# Designing a nanobody against PqqD

The target is coenzyme PQQ synthesis protein D (PqqD) from Humibacillus xanthopallidus.

Target sequence: MSDDVEWGPASALSLRPVVDRLDTQDGTVVLVASGAAHRVVRLSHLGVEVLAAVGEGTTFDALEVAMLERLGPPPDGDLSRAVREAVRGLVEAGLLCVT

Starting nanobody, numbered sequentially: QVQLVESGGGPVEAGGSLRLSCAASGRTFSILFMAWFRQAPGKEREFLSVLFWRSGRASIADSVKGRFTMSRDPAKITVYLQMNGLKPEDTAVYYCAALTRVDEEVADINDVMDDWGQGTQVTVSS

Here is the predicted structure of the unmutated complex.
Amino acid sequence: MSDDVEWGPASALSLRPVVDRLDTQDGTVVLVASGAAHRVVRLSHLGVEVLAAVGEGTTFDALEVAMLERLGPPPDGDLSRAVREAVRGLVEAGLLCVT
Amino acid sequence: QVQLVESGGGPVEAGGSLRLSCAASGRTFSILFMAWFRQAPGKEREFLSVLFWRSGRASIADSVKGRFTMSRDPAKITVYLQMNGLKPEDTAVYYCAALTRVDEEVADINDVMDDWGQGTQVTVSS
């Protein structure tokens, strides 16, 4: 059984609460509690930038524009695809909500 | 790399309270998280609570929320588990653990602790 999520350009993105966050020499570490699960998440550079660009809330369209401004066009890839993949990973980790 | 010593266990009557302590020594500057677990005879180890060392902010497992709280004393490099309203099913060996590095992008707290104490027995009589 698959649970396909279709996100359109106007889909809303917001940050989910975390227990705490720590910036380290090796990157950013976040403690997430979701129901009975407790997870430690080490964020990639792209993940950190996506969370910062979401801020207090945004849409997919606005996020993609903000990420292009923050990171510039990727050398070999589709920034929109990379951003969507990052958002999916952050949703699965419990750090973002798409509505 | 971090040594952990639990104390404060022992016999207690149902409805009673205990405070467990876990003192850390060694490379304590590397501690990111401290946690409490327990293991009853014949059961899997159960996660109870975790604390982010720098902030002192803690999260408590739903099964013991409202009865157990976790705190720290940064001067003594010690964490505590305050256990109230104890029941016979709380009888277990209680373990302190520390996480000092994160090698993977996402990890379940139950699976990633670097250092463990030897445990302290809590026995709750009816």

All structures and binding effects described here are computed, not measured.

## CDR2 and the other binding loops

Problem: What does F52V/S59N in CDR2, joined by L99K in CDR3, do to the starting design?

Solution: Predicted affinity decreases. Originally, F52 packs against target D20, R21, L22 and L31, S59 hydrogen-bonds to target H38, and L99 grazes target V40. The variant has no reliable pose, so the damage cannot be traced.

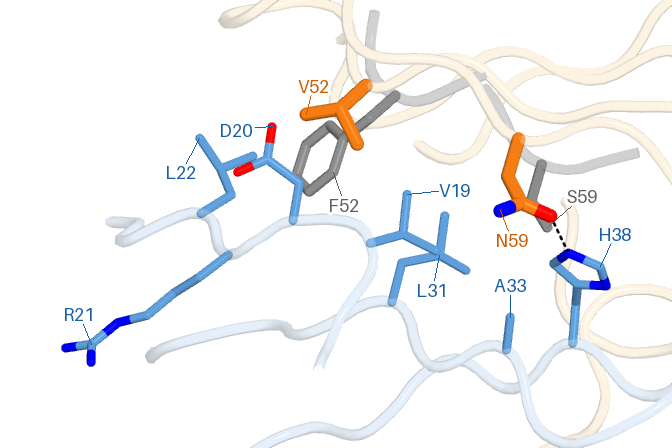
F52V and S59N near target V19, D20, L22, L31 and H38, with old side chains gray, new ones orange and target residues blue. Dashes in these pictures mark polar contacts in a single prediction; some don't hold up in repeat predictions, and the text doesn't count them.

Problem: How does the starting design respond to S55R/R57F/E105Q?

Solution: It is predicted to bind worse, and its placement becomes uncertain. The edits remove two CDR2 partners of target D20: a hydrogen bond from S55 and a salt bridge from R57. That may matter more than the change at E105, which bonds to target R42 through its backbone.

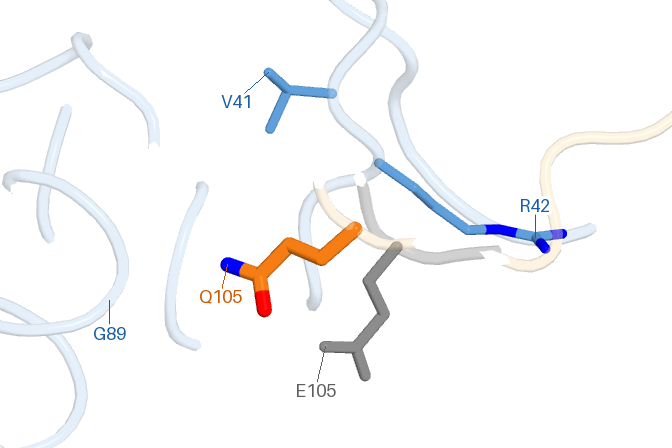
E105Q beside target V41 and R42.

Problem: What about F33M in CDR1, with D103L/V106M in CDR3?

Solution: Predicted affinity increases, making this the best design so far. V106 packs only on target V41, whereas the longer methionine also reaches target R39 and A93. That may offset lost packing, since M33 only brushes the target's V29 and V40, which F33 covered along with target L31. Position 103 hardly touches target R42 either way.

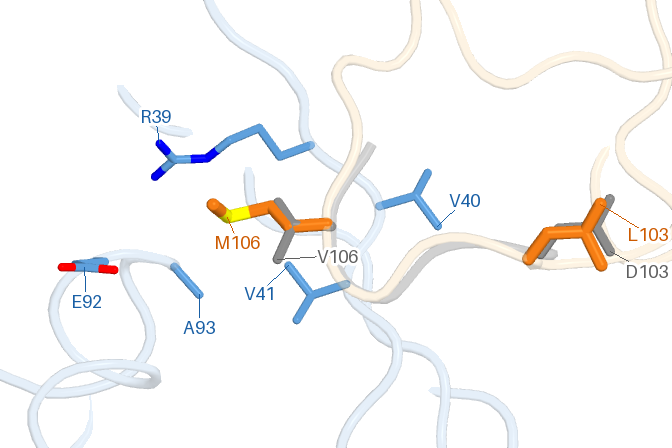
V106M and D103L with target R39, V40, V41 and A93.

Problem: Building on those edits, what does L103Y/A107I do?

Solution: The prediction is essentially unchanged, and neither edit is kept. Y103 gains a backbone hydrogen bond to target R42, and I107 retains alanine's backbone bond to target V40. Neither bond requires a particular side chain.

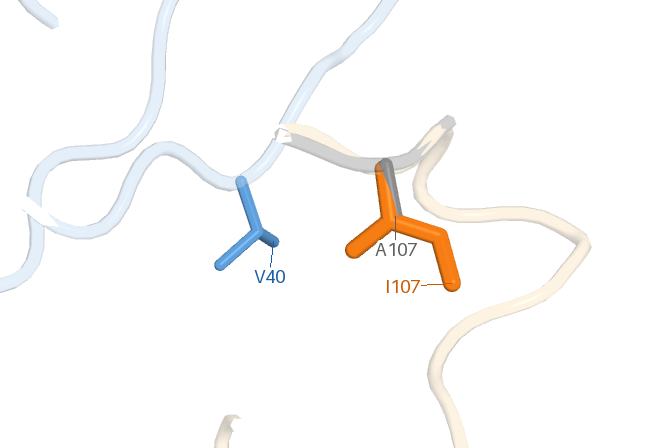
A107I beside target V40.

Problem: How does V50T/S55P in CDR2 fare alongside L99P?

Solution: The calculation strongly disfavors it and yields no dependable pose. V50 only grazes target L31 and H38, but S55 bonds to target D20 and L99 now packs on target V40. Proline lacks serine's hydroxyl and restricts the backbone, so either proline could disturb its loop.

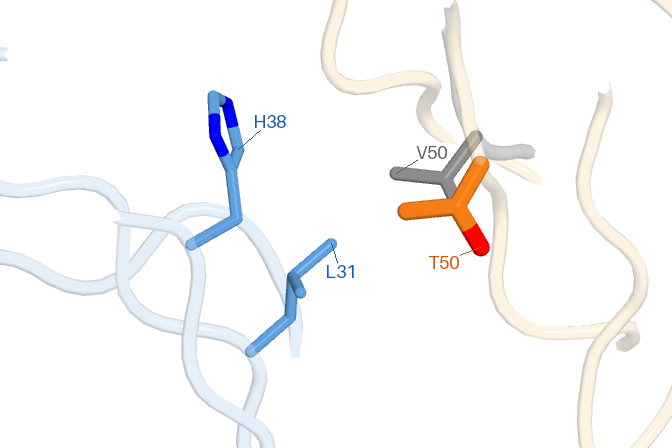
V50T near target L31 and H38.

Problem: What follows from R57S in CDR2, with A107S/D114N in CDR3?

Solution: This variant outperforms in silico and becomes the best design so far. Serine replaces the R57 salt bridge to target D20 with a hydrogen bond, so a positive charge appears unnecessary here. S107 keeps the backbone bond to target V40, and position 114 has no lasting contact before or after. The contacts do not single out a cause.

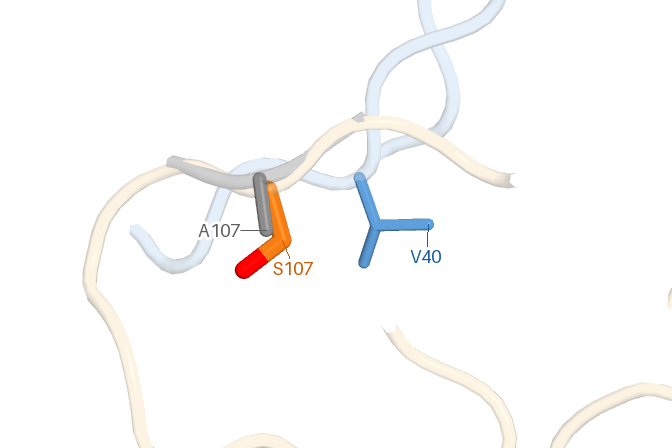
A107S beside target V40.

## The hydrophobic patch and target D20

Problem: With those edits carried forward, what does L32M/L99K do?

Solution: Predicted affinity decreases sharply, with no trustworthy pose. L32 in CDR1 packs on target L22 and T24, and L99 on target V40. Both variants containing L99K lose their pose, suggesting that a charge suits this greasy spot poorly, though neither tests it alone.

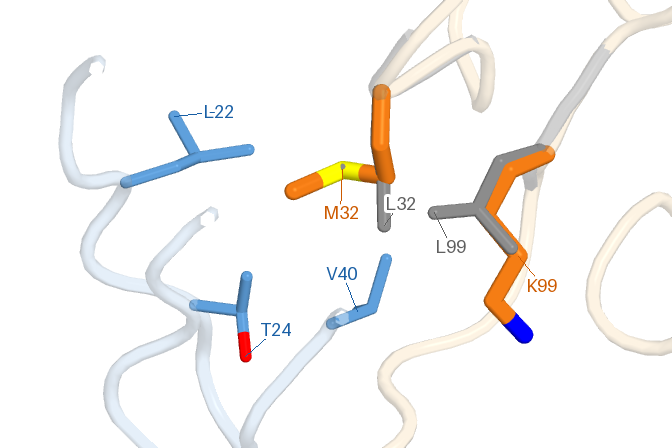
L32M and L99K, laid onto the earlier design's pose, near target L22, T24 and V40.

Problem: And M33L/S55D/S59T, spanning CDR1 and CDR2?

Solution: The combination is expected to hurt greatly, and the complex cannot be modelled with confidence. M33 packs on target V40, while S59 contacts target V19 and H38. S55D puts an acid where serine bonds to the acidic target D20, so repulsion is plausible.

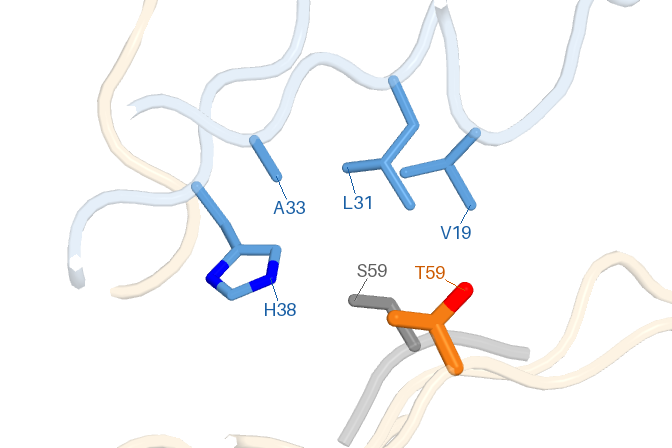
S59T near target V19, L31 and H38.

Problem: What comes of two conservative edits, L32I/F52Y?

Solution: The variant is predicted to bind much worse. I32 keeps leucine's contacts with target L22 and T24. Y52 adds hydrogen bonds to the backbone of target D20 and L31 but loses phenylalanine's packing on target L22. The new bonds may not repay the cost of burying a hydroxyl.

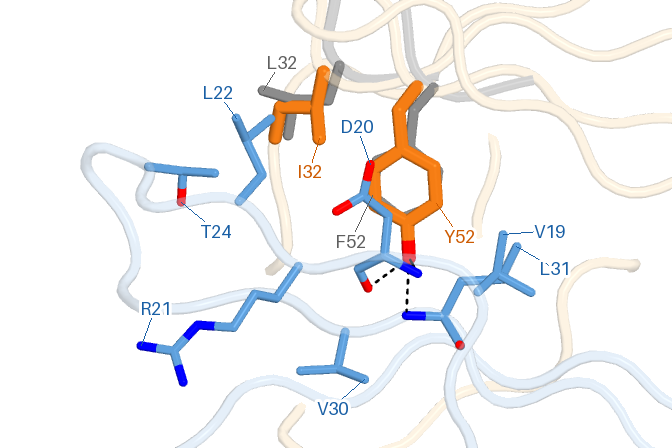
F52Y and L32I with target D20, L22, T24 and L31.

Problem: What happens with larger side chains, as in S55Y/E104Y/S107L?

Solution: This underperforms badly in silico. Y55 packs on target D20 but loses serine's hydrogen bond. Y104, like the glutamate, scarcely reaches target R42, and L107 preserves the backbone bond to target V40. Every variant replacing S55 is disfavored, which points to that serine without isolating it.

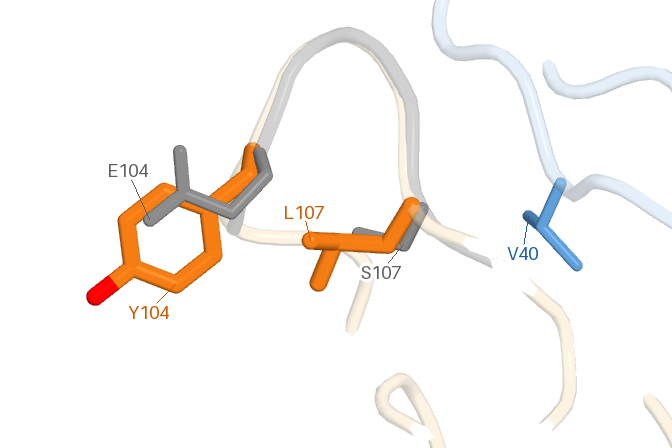
S107L and E104Y, with target V40.

Problem: How does F52V/S57T, confined to CDR2, compare?

Solution: The calculation favors it, and it is now the best design so far. V52 keeps only target D20 and L22 among phenylalanine's partners, and T57 gives up serine's hydrogen bond to target D20. However, binder M33 and V50 now pack on target L31, and binder V112 on target V40. Removing the ring may let these neighbors settle closer. The first variant also carried F52V, so its setback may reflect the accompanying edits or the different background.

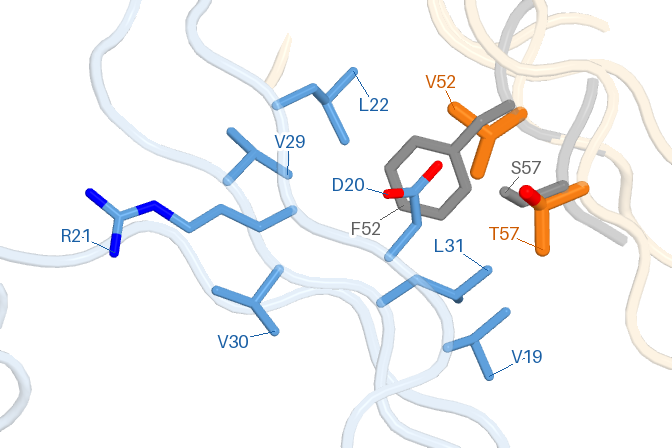
F52V and S57T with target V19, D20, L22 and L31.

## CDR3 along target D26, V40 and R42

Problem: With V52 and T57 in place, what does T100P/S107D do?

Solution: Predicted affinity decreases. D107 keeps the backbone bond to target V40, but P100 loses threonine's faint contact with target Q25. Nearby, binder R101 stops packing on target Q25, and binder V102 loses its backbone bond to target D26. Proline may be reshaping this stretch.

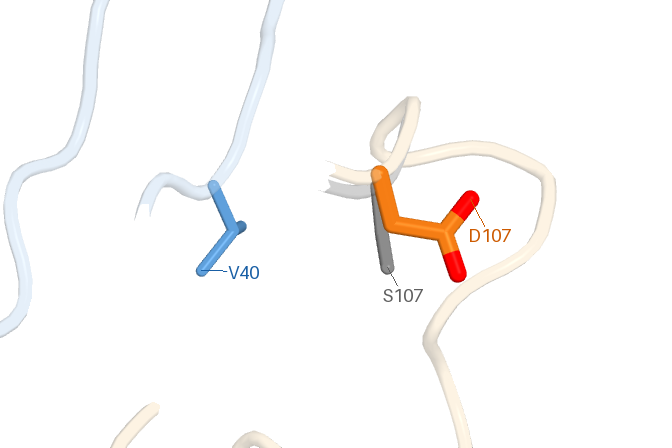
S107D beside target V40.

Problem: What is the effect of R101N/E104W/D108Q?

Solution: It is heavily disfavored by the calculation. Asparagine loses R101's salt bridge to target D26 and its packing on target Q25. Position 108 remains peripheral. W104 gains packing on target V40, V41 and R42, but binder L32, M33 and L99 all lose hydrophobic contacts, perhaps because the large ring shifts the fit.

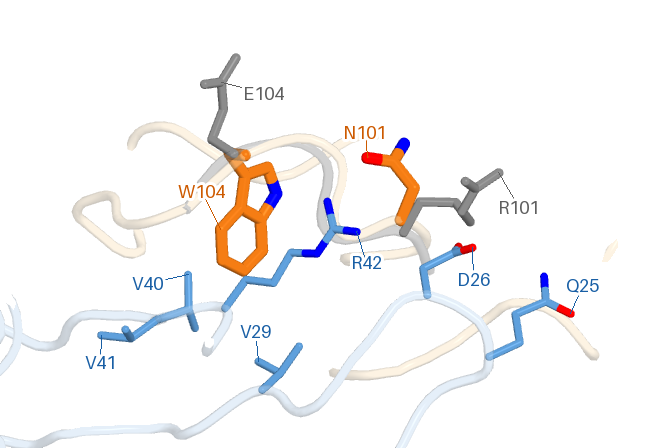
E104W and R101N with target Q25, D26, V40 and R42.

Problem: How does S59T/R101E/S107R fare?

Solution: The variant is predicted to bind worse. T59 preserves serine's contacts with target V19 and H38, and R107 keeps the backbone bond to target V40. The likelier cause is the charge reversal at 101, which removes the salt bridge to target D26. Binder V102 also loses its bond to that residue.

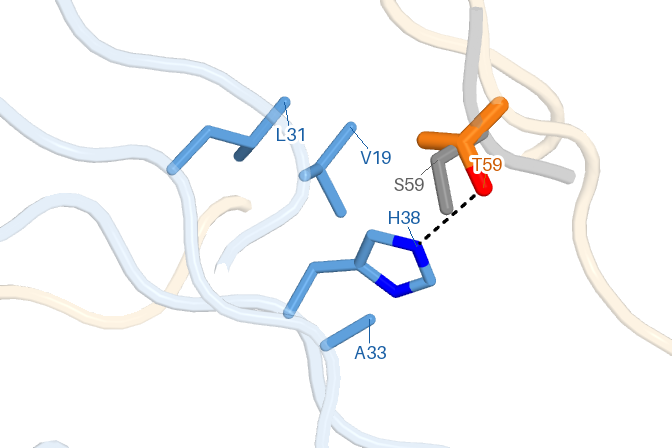
S59T near target V19, L31 and H38.

Problem: What about R54K in CDR2, paired with V102E?

Solution: Predicted affinity decreases steeply. R54 has only glancing contacts with target L22 and D23 to lose. V102, by contrast, packs on target V29, V40 and R42 and makes backbone bonds to target D26 and R42. Glutamate holds none of these, and binder R101 loses its salt bridge too. A charge probably fits this largely nonpolar site poorly.

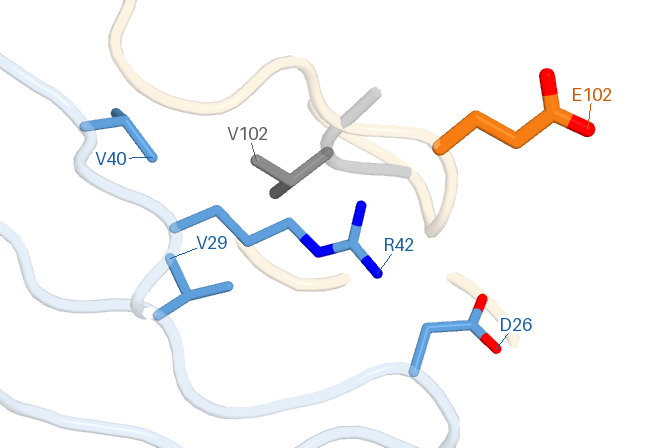
V102E among target D26, V29, V40 and R42.

Problem: What does L103Y/E104Q/S107N change?

Solution: The calculation rates it about level, and the edits are not carried forward. Y103 keeps the backbone bond to target R42, which position 104 still only brushes. N107 adds a hydrogen bond and packing at target V40, while binder V112 loses its contact there, a seemingly even trade.

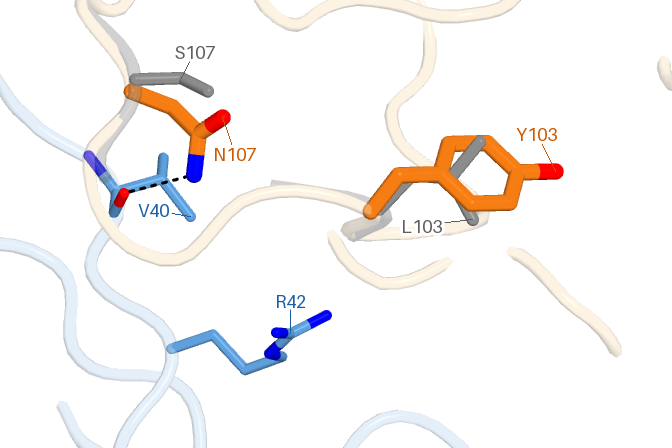
S107N and L103Y with target V40 and R42.

Problem: What happens when V102E is paired with E105D?

Solution: This is expected to hurt severely. D105 maintains the backbone bond to target R42. E102 abandons valine's packing on target V29 and V40 and lies against target D26, bringing two negative charges together. With a different partner edit and a similar outcome, V102E again looks responsible.

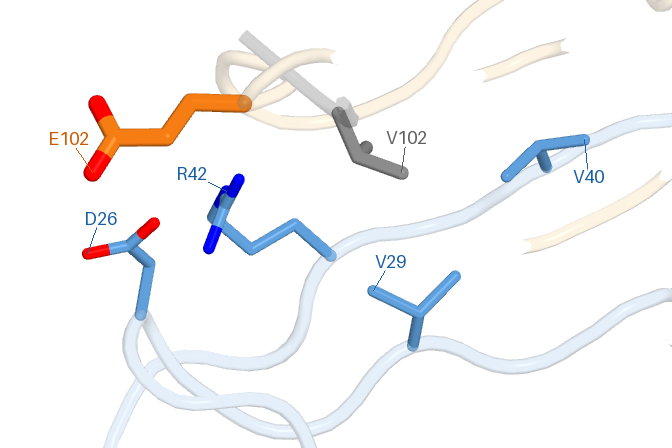
V102E among target D26, V29, V40 and R42.

Problem: How does R101D/V102F compare?

Solution: It underperforms in silico. F102 retains valine's packing and adds target V41, but loses the backbone bonds to target D26 and R42. D101 turns the salt bridge with target D26 into a like-charge encounter. Repulsion is a likely contributor, so phenylalanine cannot be judged separately.

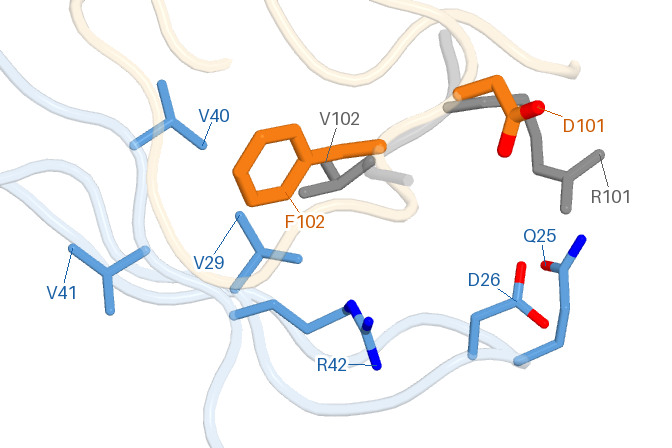
V102F and R101D with target D26, V29, V40 and R42.

Problem: What does S59L/V102D/L103F do?

Solution: It is predicted to bind far worse, and no convincing pose emerges. Leucine cannot make S59's side-chain hydrogen bond to target H38, and aspartate again puts an acid at 102. Position 103, which bonds to target R42 through its backbone and tolerates tyrosine, is less suspect.

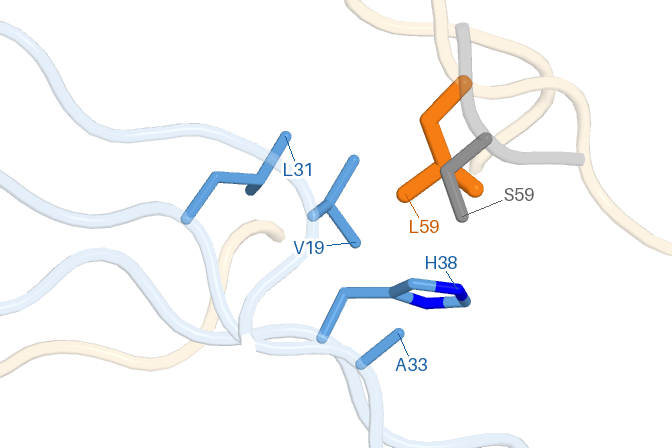
S59L near target V19, L31 and H38.

## The whole interface

The best design overall is the F52V/S57T variant, which differs from the start by F33M/F52V/R57T/D103L/V106M/A107S/D114N. It has a confidently modelled interface and is predicted to bind far better than the starting nanobody.

Final sequence: QVQLVESGGGPVEAGGSLRLSCAASGRTFSILMMAWFRQAPGKEREFLSVLVWRSGTASIADSVKGRFTMSRDPAKITVYLQMNGLKPEDTAVYYCAALTRVLEEMSDINDVMNDWGQGTQVTVSS

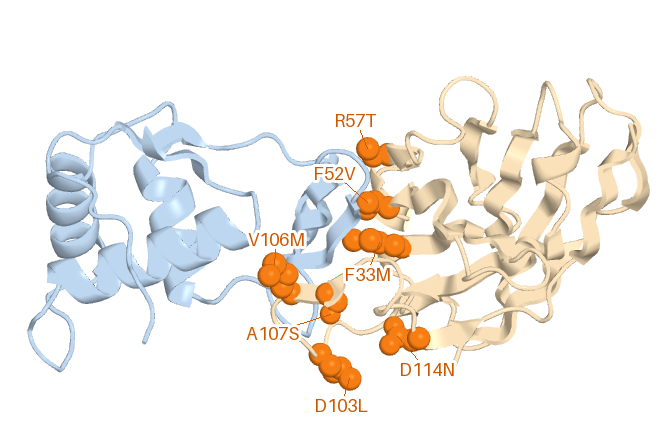
The final complex, with the target pale blue, the binder pale orange and side chains that differ from the start as orange spheres.

The predictions favor a CDR3 that runs along the target's H38 to R42 strand, making backbone hydrogen bonds from binder positions 102, 103, 105, 107 and 109. Positions 103 and 107 accept several side chains. Beside this strand, the favored design has a compact hydrophobic V102 against target V29 and V40, a positive R101 facing target D26, and a long M106 reaching target R39 and A93.

Nonpolar binder residues L32, M33, V50, V52 and L99 cover target L22, L31 and V40, while binder F47 and I109 pack on target H38. Small hydroxyl side chains suit binder positions 55 and 59, which bond to target D20 and H38, respectively.

Since edits always come in groups, these preferences are inferences. The calculations argue against acids at binder positions 55, 101 and 102, lysine at 99, prolines at 55, 99 and 100, and tyrosine at 52. They also caution against bulky additions that gain new contacts at the expense of established ones.